# Fitting a nanobody to a VapC family toxin

The surface this nanobody covers is a patch of helices and loops, mixing nonpolar side chains, charged groups and exposed backbone. It belongs to a VapC family toxin from a Chloroflexota type II toxin-antitoxin system. All structures here are predicted, and the binding outcomes are computed from them rather than measured.

Target: MTNSSIVDWLIIDAGVGYAMSVMDAETTHLRAIIASKVSLGMRLGAPVLWRYELTSIFTKSLHFGLLSETSARQALELSGEIAITLYSPDDELVRQAYAWTLRLKRAAAYDSFYLALAQRLNCELWTTDHKLFQAAGVPWVRFVGGAIDDVPTQTAS

Starting nanobody: QVQLQESGGGLVQPGGSLRLSCAASGSLFSRYRFGWYRQDPGKGRELVALIRIDGSTDYAGSVKGRFTISRDNAKNTVYLEMSSLKPEDTAVYYCNAVILDLSHRILEFWGQGTQVTVSS

The two are predicted to dock like this:
């Protein structure tokens, strides 16, 4: 018998990255759950698109006056400290994202790269995008953007 | 979504004080950036003051030092304390709420407005 280590992956979207980068009361539970999973060996992953989207969330928050310049800069710095593996698209990921986009009856493929990557790594995707969660309609896509009761408290079975 | 109800407007003499209140109904009060805007007849709305989700504030130059915006999370209410009022402060004052929702969309909400009149 071999006792090989298997890397447990979790794919997160930019909304989850935002929640990990700002310290407010509504995100405390989500941050604690993710920290617990990482301490037990879970690795975080995302398409490289994640960095572009997350940066845009911080600049929108600043532009529309949700965050001060100081808070937005601090959030950007904290986001750079997240231990996350970023994946560039290869031809297979592109094909799978394209197929997901058609399956979801969407016009733009950006969100489908998260779905394709989670499927490739055989892991969950955690998202704060309720429309994506509903459209995907699969048990391995989790909505974590709602009230504390909506955040998974147990590992996937 | 949030619904906003202003109160506290009225007639006041130059040099006087007034406090506007904006009651916010709905969930997620702590996640909104709030602002007060004002509008003269026939003109666009002007930002007066804003208060961010982290509690930091900004003011229009014309009201800095005279007006104070604050929020009370326990009462789901935003205030504008106005002092040293001048005739040019006469306007309809609107409460505004902005949120970046968890789907990363900007949603903006407005109250009905409350009249402030500073007699000359």
């Amino acid at each position: 018998m071999t006792n090989s280590s298997i890397v447990d992956w979790l794919i997160i979207d930019a909304g989850v990255g935002y929640a990990m980068s700002v310290m407010d009361a509504e995100t405390t539970h989500l941050r604690a759950i993710i920290a617990s999973k990482v301490s037990l060996g879970m690795r975080l992953g995302a398409p490289v698109l994640w960095r572009y989207e997350l940066t845009s969330i911080f600049t929108k928050s600043l532009h529309f006056g949700l965050l001060s310049e100081t808070s937005a800069r601090q959030a950007l710095e904290l986001s750079g400290e997240i231990a996350i593996t970023l994946y560039s698209p290869d031809d297979e990921l592109v094909r799978q994202a394209y197929a997901w986009t058609l399956r979801l009856k969407r016009a733009a493929a950006y969100d489908s790269f998260y779905l394709a990557l989670a499927q490739r790594l055989n892991c969950e995707l955690w998202t704060t995008d309720h429309k994506l969660f509903q459209a995907a309609g699969v048990p391995w896509v989790r909505f974590v953007g709602g009230a504390i009761d909506d955040v998974p408290t147990q590992t996937a079975s | 979504q949030v619904q906003l109800q202003e109160s506290g407007g009225g007639l006041v003499q130059p040099g006087g004080s007034l406090r506007l209140s904006c009651a916010a109904s709905g969930s997620l009060f702590s996640r909104y950036r709030f602002g007060w805007y004002r509008q003269d007849p026939g003109k666009g709305r002007e930002l007066v003051a804003l208060i961010r989700i982290d509690g930091s504030t900004d003011y229009a130059g014309s009201v800095k030092g005279r007006f104070t915006i604050s929020r009370d999370n326990a009462k789901n209410t935003v205030y504008l304390e106005m002092s040293s009022l001048k005739p040019e402060d006469t306007a309809v004052y609107y409460c505004n709420a902005v949120i970046l929702d968890l789907s990363h969309r900007i949603l903006e909400f407005w109250g009905q407005g409350t009249q402030v009149t500073v007699s000359s």

Numbering runs sequentially along each chain, not by an antibody scheme. Each step makes substitutions in the running best, initially the starting nanobody, whose binding loops are CDR1, CDR2 and CDR3.

## L28→I/R31→T

In CDR1, L28 has no steady target contact, while R31 forms a salt bridge with target E26. What is the predicted effect of L28→I/R31→T on binding?

Result: Neutral. The starting design stays. Neither new residue can be placed reliably, but the outcome suggests that the salt bridge is dispensable.

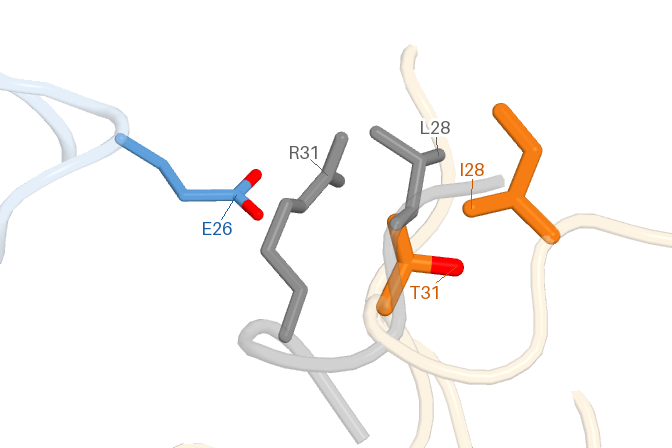
R31→T and L28→I with target E26, showing old side chains in gray, new ones in orange and the target in blue. The close-ups each come from a single predicted structure, whose polar contacts are dashed; a bond that most other predictions lack is treated as absent in the text.

## S30→N/R52→I

S30 in CDR1 grazes target E26, and R52 in CDR2 lies along the target's G65–S68 loop. Does S30→N/R52→I strengthen the binder's hold?

Result: No, predicted binding gets weaker, and both are dropped. The variant's position on the target is uncertain, and this step cannot separate the two substitutions.

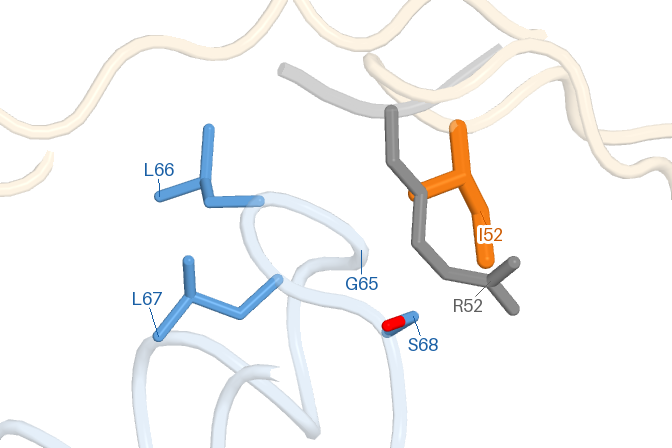
R52→I with target G65, L66, L67 and S68.

## R33→D

R33 in CDR1 rests against target G65 and L66. Is the R33→D variant worth pursuing for binding?

Result: No, it is predicted to bind worse, so R33 stays. No dependable arrangement emerges, but a short, negative aspartate probably suits the loop's backbone oxygens less well than arginine does.

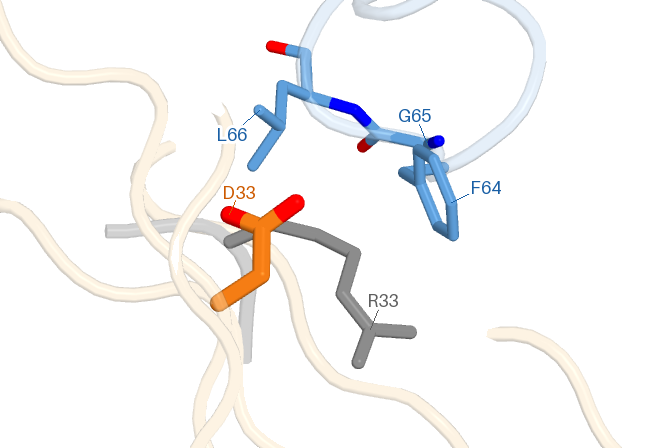
R33→D with target F64, G65 and L66.

## R52→V

Here the binder's R52, which lines target G65 through S68, changes alone. How does R52→V affect predicted binding?

Result: Negative. R52 is retained. Valine's contacts are unclear, though it plausibly lacks the reach and polar tip needed along this loop.

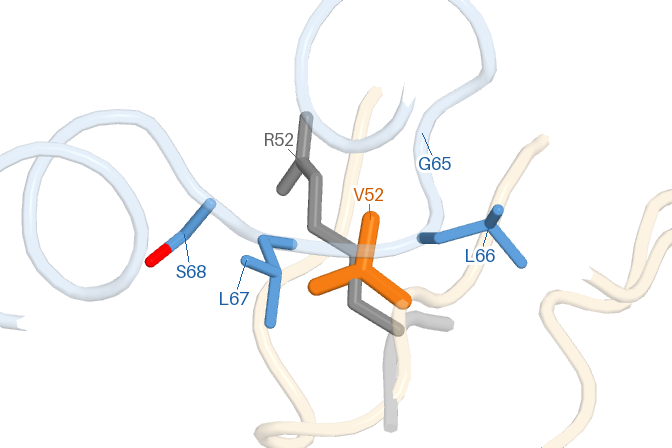
R52→V with target G65, L66, L67 and S68.

## H104→F

H104 in CDR3 sits against target helix residues G15 and I57. It hydrogen-bonds to the backbone of G15 and, through its own backbone, to target K60. Does H104→F tighten the binder's grip?

Result: Yes, it strengthens predicted binding and becomes the running best. Phenylalanine loses the hydrogen bond to G15 but keeps the other contacts, suggesting that nonpolar packing matters more at this spot.

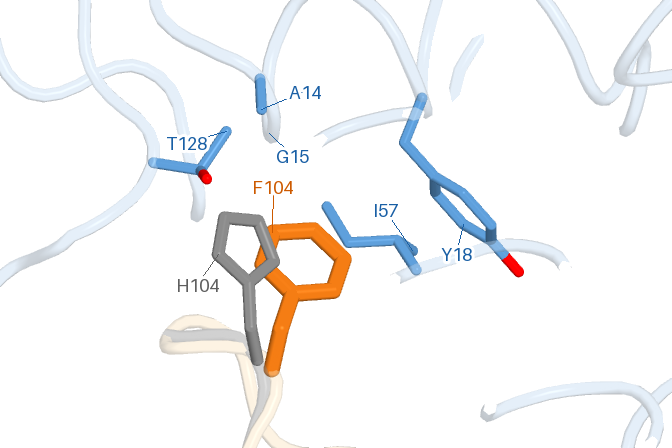
H104→F with target A14, G15, Y18, I57 and T128.

## R52→K

The binder's R52 still spans target G65 through S68. Is R52→K worth pursuing?

Result: Not for binding, which is predicted to be about unchanged, so arginine stays. Lysine touches only G65 and S68, yet its length and positive charge seem an adequate substitute.

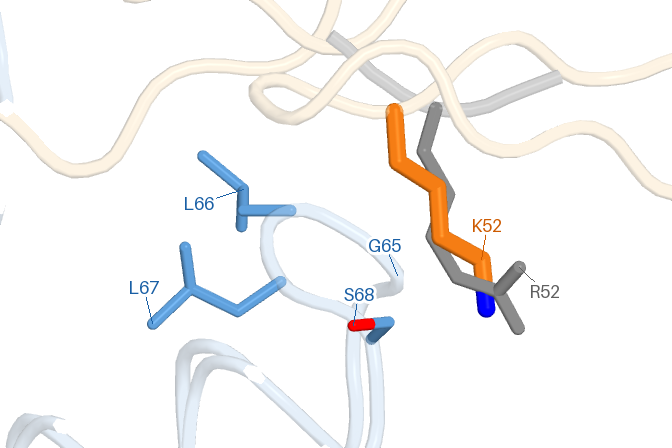
R52→K with target G65, L66, L67 and S68.

## S103→R

S103 in CDR3 only brushes target D129. What does S103→R do to predicted binding?

Result: Negative. Serine is kept. Arginine lies against D129 but brings its positive charge near target K131, and that repulsion may outweigh the added contact.

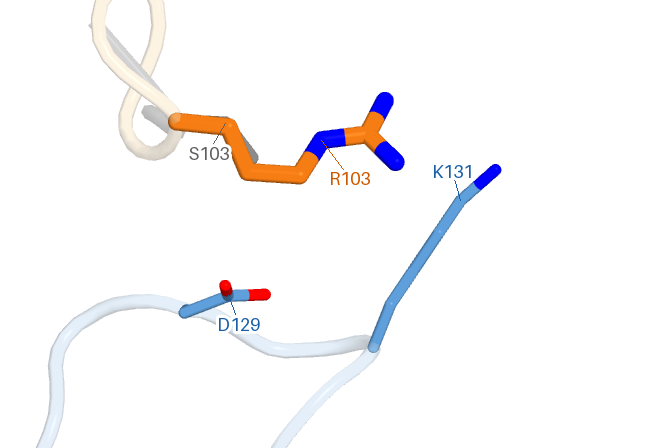
S103→R with target D129 and K131.

## F104→V

The binder's F104 contacts target G15 and I57, with a backbone hydrogen bond to K60. Does F104→V strengthen the hold?

Result: No, modelled binding weakens, and F104 stays. Valine keeps only the I57 contact, probably because it is too short to fill the site. Contacts also shift elsewhere: target L66, for example, meets binder V98 instead of I53.

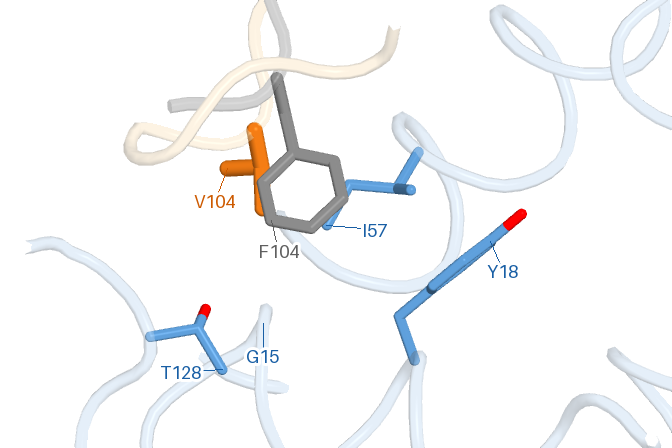
F104→V with target G15, Y18, I57 and T128.

## L100→V

L100 in CDR3 leans on target I57. Is the L100→V variant worth taking further?

Result: No, it is predicted to bind far worse and is discarded. The complex cannot be modelled with confidence, but since both residues are nonpolar, leucine's extra reach or shape is the likely difference.

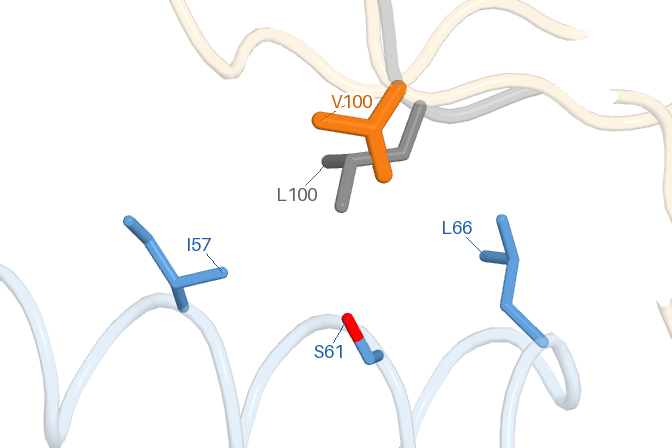
L100→V with target I57, S61 and L66.

## F104→R

The binder's F104 holds its ring against target G15 and I57. What is the computed effect of F104→R on binding?

Result: Negative. The drop is large, and F104 remains. Arginine's placement is unresolved, but burying a charge in this largely nonpolar site, near target K60, is probably costly.

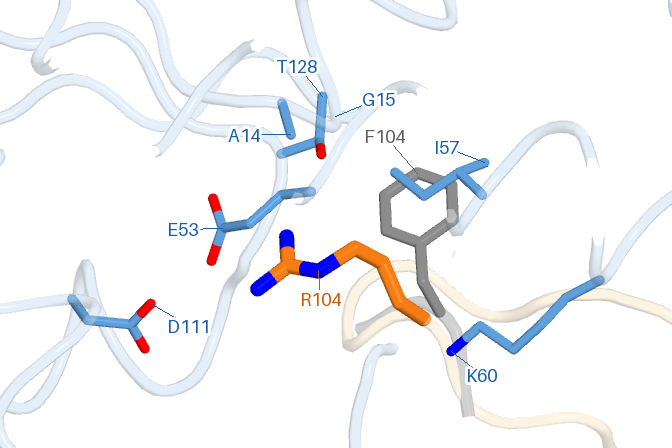
F104→R with target A14, G15, E53, I57, K60, D111 and T128.

## L28→F/F104→L

The binder's L28 has no consistent partner, while F104 meets target G15, I57 and K60. Does L28→F/F104→L strengthen the binder's hold?

Result: Yes, predicted binding improves, and both enter the running best. F28 reaches D150, V151 and P152 near the target's C-terminus. L104 loses the backbone bond to K60 but nestles against target A14, G15 and I57.

Elsewhere, binder L100 gains target Y18, binder V98 replaces I53 against target L66, and binder R52 trades packing against target G65 for a hydrogen bond to its backbone. Leucine may fit the helices better than a flat ring, but this step alone cannot credit either substitution.

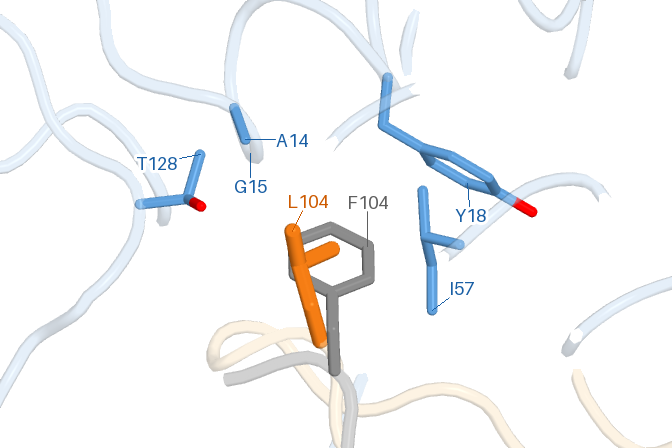
F104→L with target A14, G15, Y18, I57 and T128.

## L102→G

L102 in CDR3 now touches target G145, V151 and T153, and its backbone hydrogen-bonds to target T128. Is L102→G worth pursuing for binding?

Result: Yes, it is predicted to bind far better and becomes the running best. Glycine keeps the T128 bond, binder R31 gains target I148, and binder F28 loses target P152. These contacts do not readily explain so large a gain. Glycine may relieve crowding or allow CDR3 a more favorable turn.

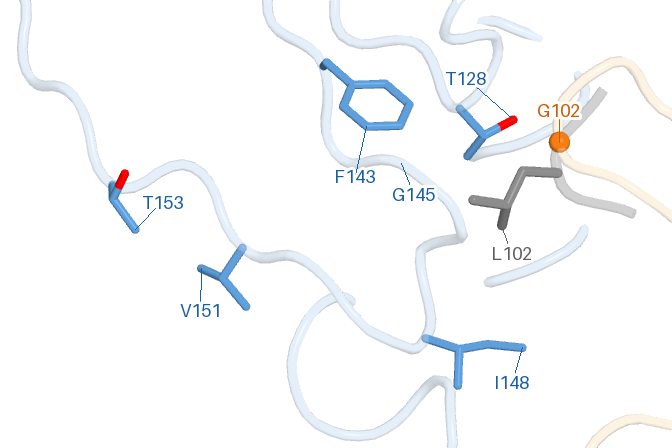
L102→G with target T128, F143, G145, I148, V151 and T153.

## R52→N

The binder's R52 hydrogen-bonds to the backbone of target G65 and lies against L67 and S68. What is the predicted effect of R52→N on binding?

Result: Negative. The loss is large, so R52 stays. Asparagine merely skims G65 through S68, suggesting that polarity is not enough without length or positive charge.

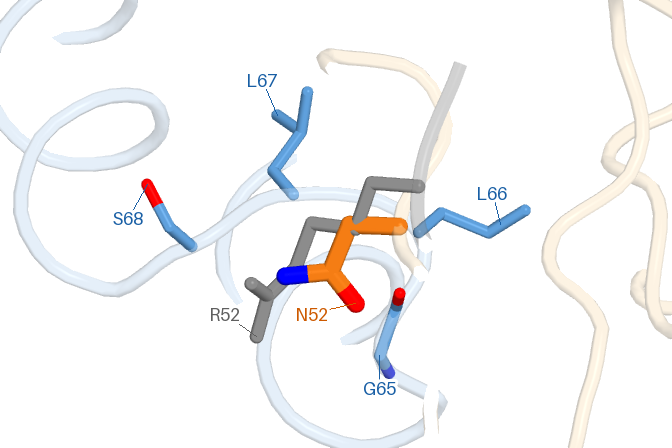
R52→N with target G65, L66, L67 and S68.

## R31→F/L104→M

The binder's R31 contacts target E26 and I148, and its L104 contacts target A14, G15 and I57. Does R31→F/L104→M tighten the grip?

Result: No, predicted binding stays roughly where it was, and neither is carried forward. F31 meets target A147. M104 touches target G15, Y18 and I57 and restores the backbone bond to K60, while binder F28, I99 and I106 also gain contacts. Methionine appears tolerated, although the two substitutions could offset each other.

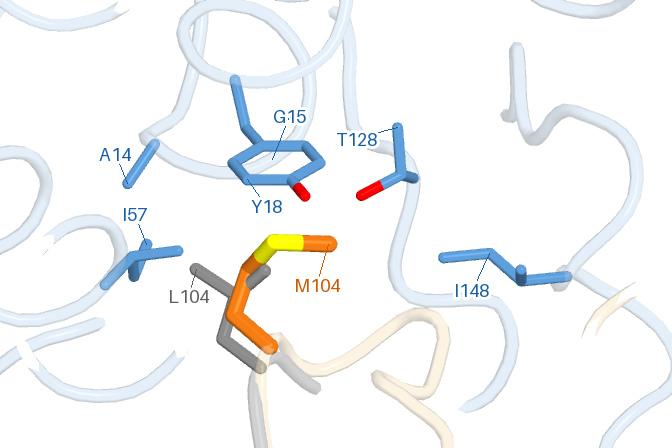
L104→M with target A14, G15, Y18, I57, T128 and I148.

## F28→L

In the running best, the binder's F28 no longer has a stable target contact. Is the reversion F28→L worth pursuing?

Result: Not for binding, which is computed to be about the same, so F28 stays. Leucine only grazes target D149. This hints that F104→L drives the earlier paired gain, though the comparison now includes binder G102.

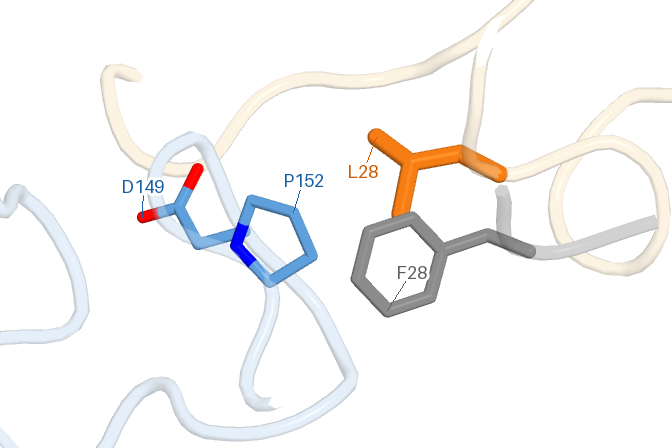
F28→L with target D149 and P152.

## Y32→K/R52→N

Y32 in CDR1 makes no lasting target contact, while binder R52 engages target G65, L67 and S68. How does Y32→K/R52→N affect predicted binding?

Result: Negative. The fall is steep, and both are dropped. K32 finds no steady partner, and N52 touches only G65. The nanobody shifts: its R33 and V98 lose their contacts with that loop, its I53 meets target L66, and its F28 meets target E26 and G146. R52→N causes a large loss alone and could account for this one.

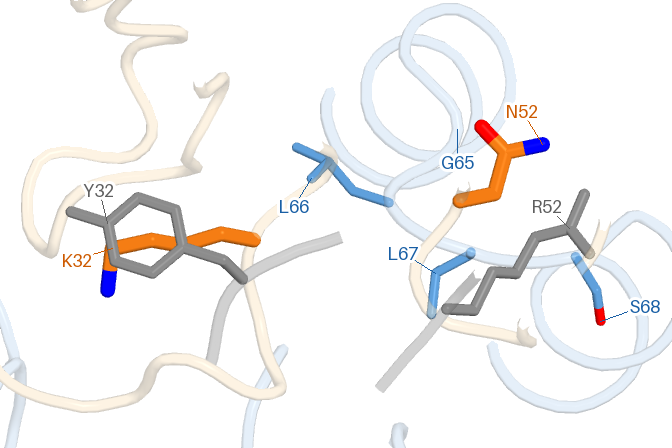
R52→N and Y32→K with target G65, L66, L67 and S68.

## L28→F/L102→G/H104→L together

The overall best carries these three substitutions. It is predicted to bind far better than the start, with a confidently modelled interface.

Final nanobody: QVQLQESGGGLVQPGGSLRLSCAASGSFFSRYRFGWYRQDPGKGRELVALIRIDGSTDYAGSVKGRFTISRDNAKNTVYLEMSSLKPEDTAVYYCNAVILDGSLRILEFWGQGTQVTVSS

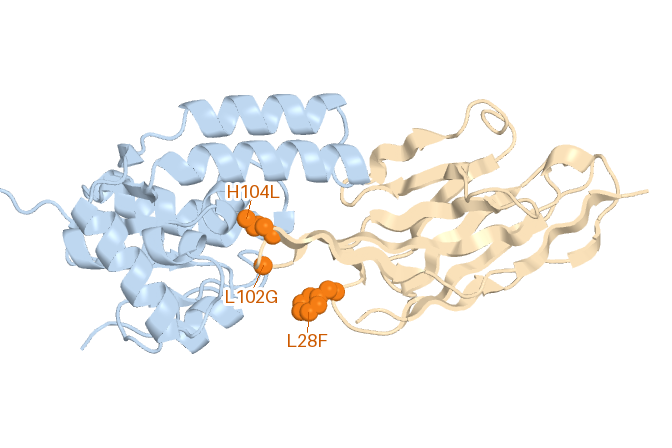
The whole final complex, with the target pale blue, the binder pale orange and side chains that differ from the start as orange spheres.

## What does this target want from a binder?

Against the target's helices, the predictions favor well-sized nonpolar side chains in CDR3. Binder L100 covers target Y18 and I57, and binder L104 covers target A14, G15 and I57, with phenylalanine and possibly methionine also serving at 104. Between them, glycine is favored over leucine at 102, bonding to target T128 through backbone alone. The small, polar binder S103 hydrogen-bonds to target D129.

Along the target's F64–S68 stretch, the predictions favor long, positive side chains. Binder R33 and R52 hydrogen-bond to the backbone of target F64 and G65 respectively, and lysine is tolerated at 52. Binder V98 and I106 add nonpolar contact with target L66 and F64, though neither is varied. Binder positions 28 and 31 appear more forgiving.

The predictions argue against valine at binder positions 100 or 104, arginine at 103 or 104, aspartate at 33, and short, uncharged side chains at 52.